# A helical minibinder against phosphatase yihX

The target was phosphatase yihX from Bacteroidales: MIRNIIFDLGGVILTLEETQAVKRFEALGLKDAGQRLDPYEQTGIFGDLEEGKIDAESFRKELSLLVGHEVSHEECADAWQGYIKEIPERNLETLLKLRQEGYRLILLSNTNPFMMEFVESDRFDGKGHPLAYYFDAEYKSFEVKLMKPDEHFYRYVLSREKILPEETLYVDDGPRNVAAASELGLRTLCPKNGEDWTGRIYDCLQAK

The starting binder had 80 residues: HIPTLPEQYDTVLAQYRQAKFKAKDAREQRNRDRRRLAAAKATEGDVRRSTGNLEAKQRDVRRVSKILTPLSERLIRPGQ

Modelled complex:
Amino acid sequence: MIRNIIFDLGGVILTLEETQAVKRFEALGLKDAGQRLDPYEQTGIFGDLEEGKIDAESFRKELSLLVGHEVSHEECADAWQGYIKEIPERNLETLLKLRQEGYRLILLSNTNPFMMEFVESDRFDGKGHPLAYYFDAEYKSFEVKLMKPDEHFYRYVLSREKILPEETLYVDDGPRNVAAASELGLRTLCPKNGEDWTGRIYDCLQAK
Amino acid sequence: HIPTLPEQYDTVLAQYRQAKFKAKDAREQRNRDRRRLAAAKATEGDVRRSTGNLEAKQRDVRRVSKILTPLSERLIRPGQ
Repeated sequence: MIRNIIFDLGGVILTLEETQAVKRFEALGLKDAGQRLDPYEQTGIFGDLEEGKIDAESFRKELSLLVGHEVSHEECADAWQGYIKEIPERNLETLLKLRQEGYRLILLSNTNPFMMEFVESDRFDGKGHPLAYYFDAEYKSFEVKLMKPDEHFYRYVLSREKILPEETLYVDDGPRNVAAASELGLRTLCPKNGEDWTGRIYDCLQAK
Repeated sequence: HIPTLPEQYDTVLAQYRQAKFKAKDAREQRNRDRRRLAAAKATEGDVRRSTGNLEAKQRDVRRVSKILTPLSERLIRPGQ
């Protein structure tokens, strides 16, 4: 019996457009932004930020040095938030419905402080609610200092929540992240970025 | 004082994070040395040394992972 649902943020709750973020960093003077944001080779300050090795202010300072001029906190935030294409209302409505139906909803995200500044603001859903309104608990890579698909990030969440993998559905658009969850015994659903998962999730919850 | 299971887990988790960060630094140094070698700006000895350091840090990650896994399992499934 599934009792818990762990959701990725980007590609599942948020529809992402990576090229917009790349273009915004390029506009700040970062010529190799596409390489630094490459999903297969996240190195340097971009990967360090998401893993929590450096904080937002250290990222801002290092970016300013890389581009040769002062970059403000707001400019960093605007560039990172370029990832957000849309926040489909159906996703948020389904989170509320699932929570009312008795599922524990948990966020597990590789993310950064600049993205979460908007996501946890009262402007998030256009109705005055931050992302936290929709979830029972949230686990963010830069706070836990672990990254998916590292098994110890999933194990950290399972142990802190005191939940069993066989009672938990994991929803993530990243096949490598889904494979890691499946190896630990979680049931999985792997939608594509922006795909409507809100009907399919009930098939996963009701399966034997 | 004998540490509790959560205290043991937290201690080993902190060690795991540190090992991961050291391995990441070592990988980035090895990658820098490889790029410098390809550009004829480094020696094979430079790459050999940073590769050896990376391998040592990766061994530490695996060693700490082996300790961390059963602690996490005991927290997930108490009484097993």

The binder laid two helices against the target. The first reached from target Tyr156, past Val144, Lys145, Leu146 and Asp150, to a charged patch of Asp48, Glu51 and Lys53. The second followed the target helix bearing Glu151, His152, Arg155 and Ser159.

Every structure and outcome we will discuss was computed, and none was verified by measurement. Each design added substitutions to the current lead, initially the starting binder, and was compared with it.

## The charged patch and the aromatic residues

Let us begin with Phe21Val, Lys24Arg and Leu75Tyr. Binder Phe21 had rested on target Glu51, Lys53 and Lys145, Lys24 had paired with target Asp48 and Glu51, and Leu75 had touched target Ser159. Predicted affinity decreased. Tyr75 gained a hydrogen bond to target Arg160, but Val21 reached only Lys53, and Arg24, while keeping its salt bridges, brought positive charge near that same lysine. Lost packing or repulsion may have outweighed the gain.

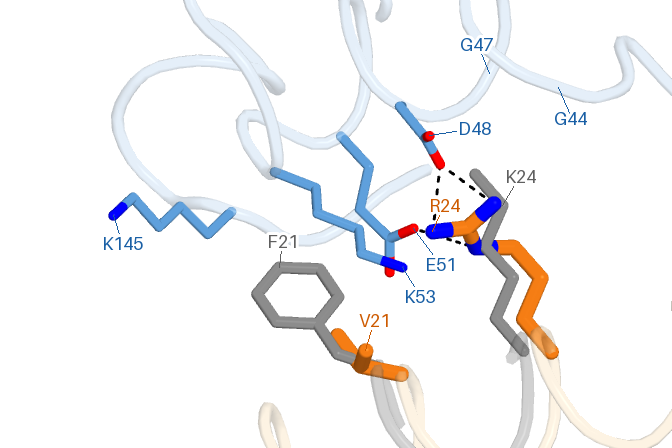
Lys24Arg and Phe21Val beside target Asp48, Glu51, Lys53 and Lys145, with old side chains gray, new ones orange and target residues blue. Only one of the repeated predictions is pictured each time, with dashes for its possible hydrogen bonds; the text counts only contacts that most of the models share.

Next came Tyr16Ala, Glu28Lys and Leu68Tyr. Binder Tyr16 had lain against target Leu146, Asp150 and His152, hydrogen-bonding to the aspartate. Glu28 had bonded to the backbone of target Gly44, and Leu68 had touched His152. The modelled interface deteriorated sharply, leaving no reliable pose. Losing the tyrosine ring was one plausible cause among the three changes.

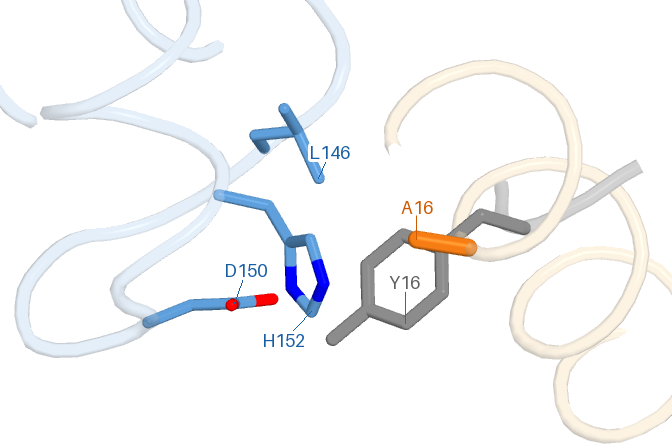
Tyr16Ala with target Leu146, Asp150 and His152.

Tyr9Gln and Arg17Tyr replaced a ring lying on target Tyr156 and an arginine that touched target Lys145 and hydrogen-bonded to the Val144 backbone. The pair was predicted to destabilize the complex greatly. No placement was trustworthy, though a stiff tyrosine might struggle to reproduce arginine's backbone bond.

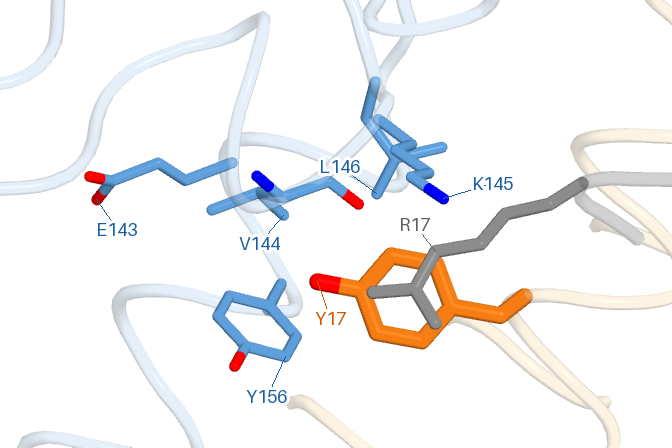
Arg17Tyr, overlaid on the earlier pose, near target Val144, Lys145 and Leu146.

Tyr16Ser, Lys20Asn and Arg77His altered both binder partners of target Asp150, along with the arginine that paired with target Glu166 and touched Leu164. Predicted affinity fell steeply, and the binder's position became uncertain. Shorter, largely neutral side chains probably served those acids poorly.

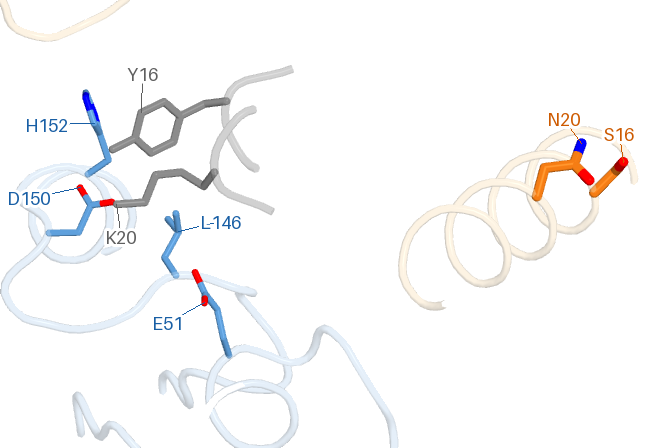
Tyr16Ser and Lys20Asn, overlaid on the earlier pose, near target Leu146, Asp150 and His152.

Tyr16Lys, Phe21Arg and Leu68Thr exchanged the rings over target Leu146 and Lys145, and the leucine on target His152. This design was predicted to weaken binding severely and had no dependable pose. Lysine might pair with Asp150, but it offered no flat surface, and Arg21 would have faced target lysines.

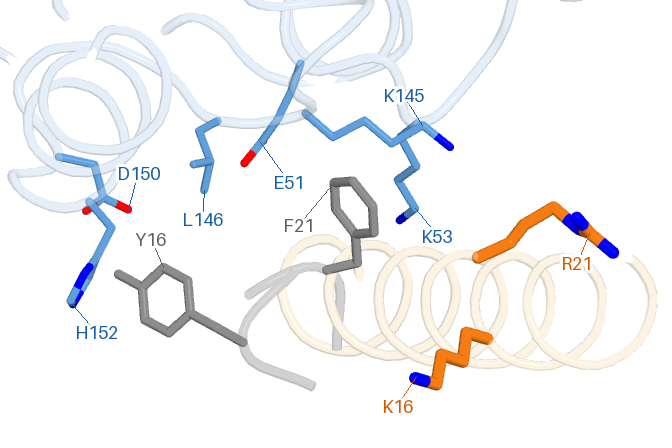
Tyr16Lys and Phe21Arg, overlaid on the earlier pose, near target Lys53, Lys145, Leu146 and Asp150.

## Along the target's Arg155 helix

Leu13Phe, Phe21Glu and Ile76Leu changed the residues resting, respectively, on target Tyr156, on Glu51, Lys53 and Lys145, and on Leu158 and Ser159. The modelled interface deteriorated. Phe13 spread onto target Val144 and Leu146, Glu21 paired with Lys53, and Leu76 moved from Ser159 toward Leu164 and Pro165. Those gains apparently did not offset the missing ring at 21 and reduced contact with target Arg155.

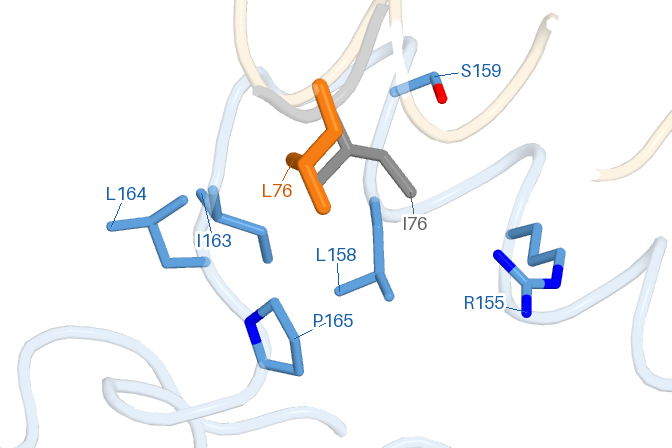
Ile76Leu among target Leu158, Ser159, Leu164 and Pro165.

Now consider Leu68Ala, Thr69Ser and Ser72Arg. The original residues had touched target His152, Glu151 and Arg155, respectively, the latter two through hydrogen bonds. Predicted affinity dropped heavily, with no convincing pose. An arginine facing Arg155 could have caused repulsion, while alanine would have left His152 less covered.

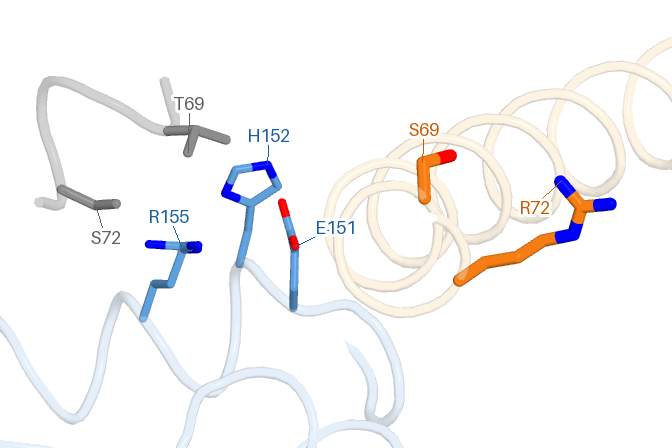
Ser72Arg and Thr69Ser, overlaid on the earlier pose, near target Glu151, His152 and Arg155.

Glu73Asp and Ile76Ala shortened the glutamate paired with target Arg155 and the isoleucine against target Leu158 and Ser159. They were predicted to destabilize the complex. Asp73 kept the salt bridge without the packing, and Ala76 no longer reached Leu158, suggesting that side-chain length mattered here.

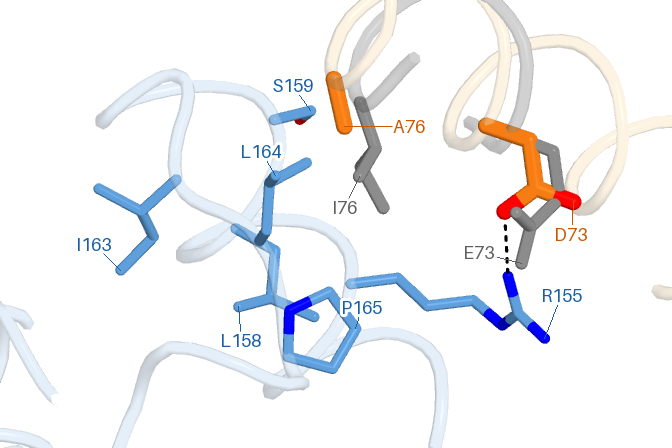
Ile76Ala and Glu73Asp with target Arg155, Leu158 and Ser159.

## Polar contacts with the target's loops and helices

Glu28Asp, on its own, shortened the acid that bonded to target Gly44 and sat near Asp48. Predicted affinity was essentially unchanged, so the lead stayed. Asp28 touched target Thr43 instead and remained near Asp48, while binder Lys24 lost its bridge to Glu51. The Gly44 bond seemed dispensable.

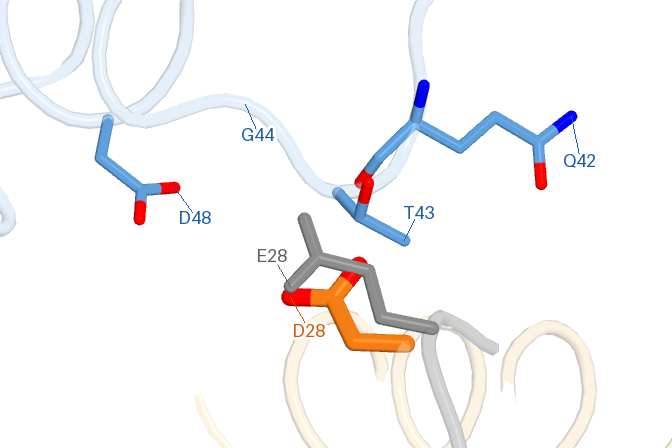
Glu28Asp beside target Thr43, Gly44 and Asp48.

Arg17Glu reversed the charge of the residue bonded to the backbone of target Val144. This was predicted to weaken binding. Glu17 still touched target Lys145, but the backbone bond disappeared, as did binder Lys20's bridge to Asp150 and Ser72's bond to Arg155. A carboxylate cannot donate a hydrogen bond, which probably explained the loss at Val144.

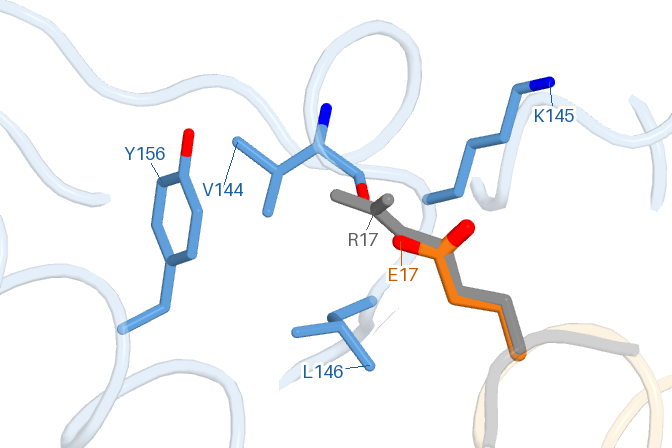
Arg17Glu beside target Val144 and Lys145.

Lys22Arg, Glu28Asp and Thr69Arg combined a position without steady target contact, the acid near target Gly44, and the threonine bonded to target Glu151. The modelled interface improved, and this became the current lead, carrying all three forward. Arg69 formed a salt bridge with Glu151 and lay against target Arg155 despite their like charges. Since Arg22 made no lasting contact and Glu28Asp alone had been neutral, Arg69 was the likeliest contributor, though it was never isolated.

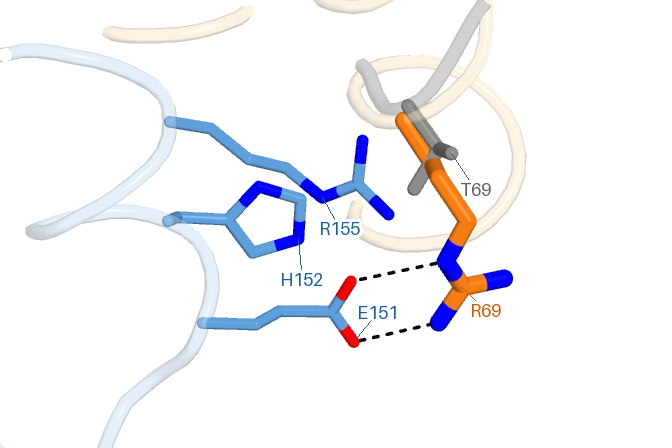
Thr69Arg with target Glu151, His152 and Arg155.

## Beside target His152 and Ser159

Leu68Phe and Leu75Glu replaced the leucines on target His152 and Ser159. A large decrease in predicted affinity followed, and the model could not place the binder reliably. The ring may have crowded His152, or the charge may have suited a packing position poorly.

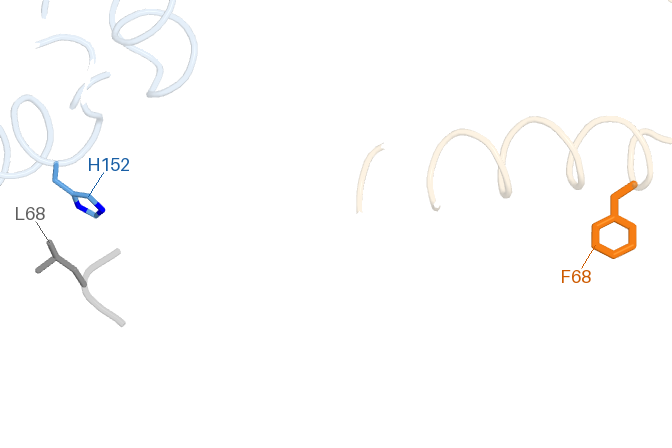
Leu68Phe, overlaid on the earlier pose, beside target His152.

Ser65Asn and Ile76Leu changed the serine hydrogen-bonded to target His152 and the isoleucine now touching target Arg155, Leu158 and Ser159. The modelled interface deteriorated badly, with no settled pose. These conservative changes hinted at a tight fit, but no contacts were available to explain the result.

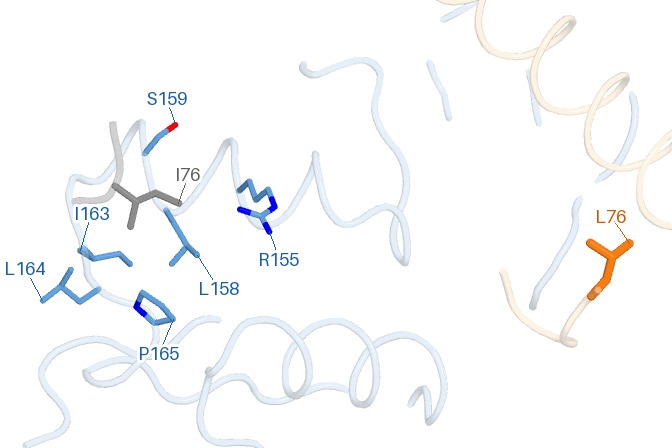
Ile76Leu, overlaid on the earlier pose, near target Arg155, Leu158 and Ser159.

## The Val144 loop and the periphery

Asp10Glu and Arg17Gln lengthened an acid with no steady partner and neutralized the residue bonded to target Val144. Together they were predicted to strengthen binding greatly, and both entered the current lead. Glu10 reached target Arg160 in a salt bridge. Gln17 kept the backbone bond and the packing on target Lys145, plausibly because an amide could still donate a hydrogen bond without placing positive charge beside that lysine. Their separate contributions remained unknown.

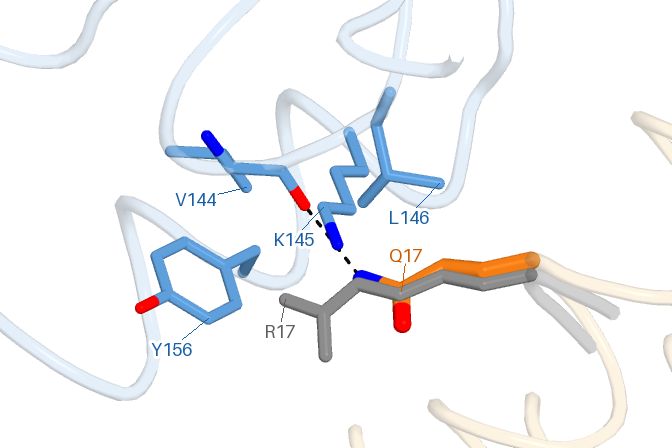
Arg17Gln beside target Val144, Lys145 and Leu146.

Arg48Ala trimmed a residue in the binder's second helix that had no steady target contact. Predicted affinity increased, making this the current lead. Ala48 made no contact either, although binder Lys24 shifted away from target Gly44 and Gly47 and regained its bridge to Glu51. Any effect was presumably indirect, and the contacts did not establish a cause.

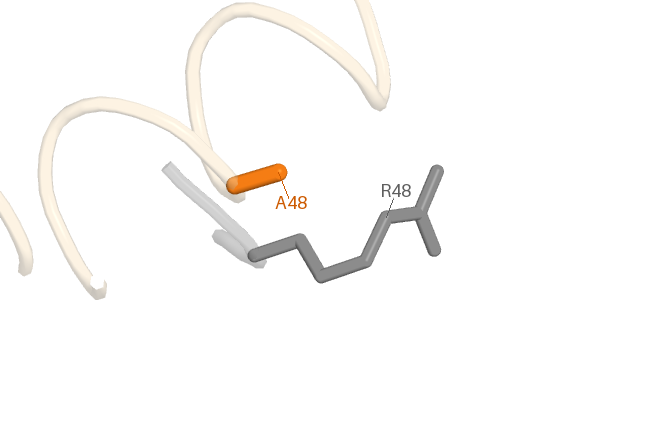
Arg48Ala in the binder, with no target residue close enough to be drawn.

## Target Lys145, Arg155 and Tyr156

Phe21His, Arg69Gln and Glu73Lys altered the ring on target Glu51, Lys53 and Lys145, and the salt bridges to target Glu151 and Arg155. They were predicted to destabilize the complex substantially. His21 lost Lys145, Gln69 held Glu151 by only a hydrogen bond, and Lys73 set positive charge against Arg155. Poorer charge matching probably contributed.

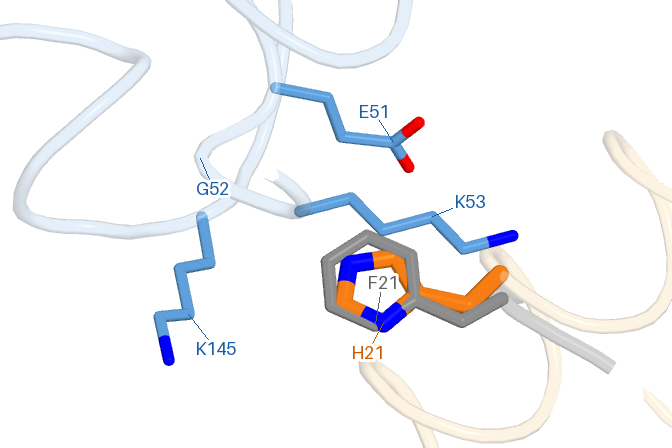
Phe21His with target Glu51, Lys53 and Lys145.

Tyr9His, Arg27Ser and Ile76Val shrank the ring on target Tyr156, an arginine grazing target Thr43, and the isoleucine on target Arg155, Leu158 and Ser159. Predicted affinity decreased markedly. His9 left Tyr156 and merely brushed Ser159, Ser27 had no steady contact, and Val76 lost Arg155. Thinner packing was the likely cost.

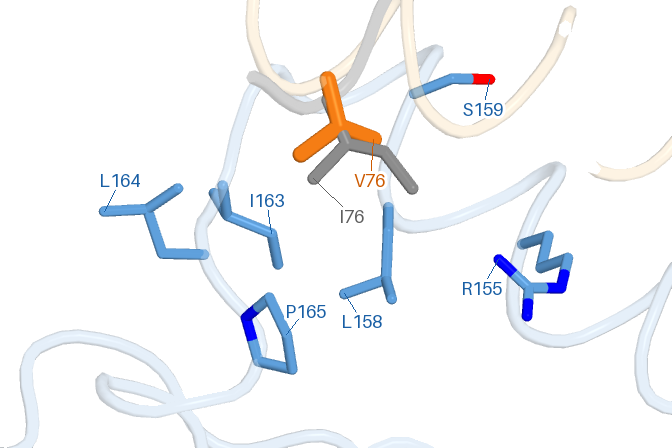
Ile76Val with target Arg155, Leu158 and Ser159.

## What the target asked of a binder

The best design carried Asp10Glu, Arg17Gln, Lys22Arg, Glu28Asp, Arg48Ala and Thr69Arg: HIPTLPEQYETVLAQYQQAKFRAKDARDQRNRDRRRLAAAKATEGDVARSTGNLEAKQRDVRRVSKILRPLSERLIRPGQ

Its modelled interface was confidently placed and greatly improved over the start.

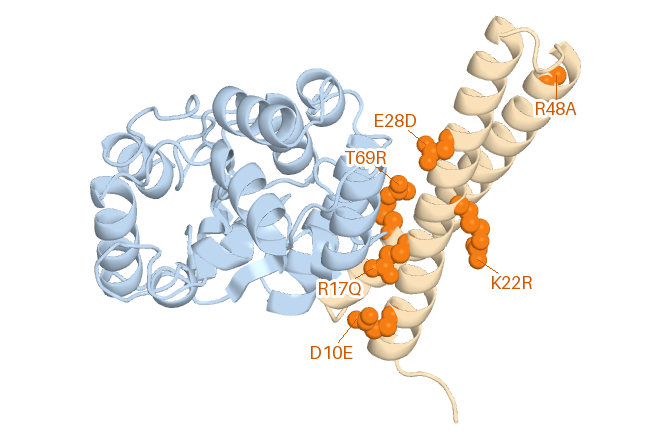
The whole final complex, with the target pale blue, the binder pale orange and the substituted side chains as orange spheres.

On the binder's first helix, the predictions favored aromatic packing: Tyr9, alongside Leu13, on target Tyr156, Tyr16 over Leu146, Asp150 and His152, and Phe21 across Glu51, Lys53 and Lys145. They favored a hydrogen-bond donor such as glutamine at 17 for the Val144 backbone. Binder Lys20, Lys24 and Asp25 supplied opposite charges for target Asp150, Asp48 and Glu51, and Lys53, respectively. Glu10 may have helped, although its bridge to Arg160 was not among the final contacts.

On the second helix and the loop beyond, they favored small serines at 65 and 72, leucines at 68 and 75, and isoleucine at 76, with Arg69 for target Glu151, Glu73 for Arg155 and Arg77 for Glu166.

The predictions argued against removing the aromatic rings, putting an acid at 17, placing positive charge at 72 or 73, and shrinking residue 76. Because most substitutions came in groups, these preferences were largely inferred from combinations rather than from single changes.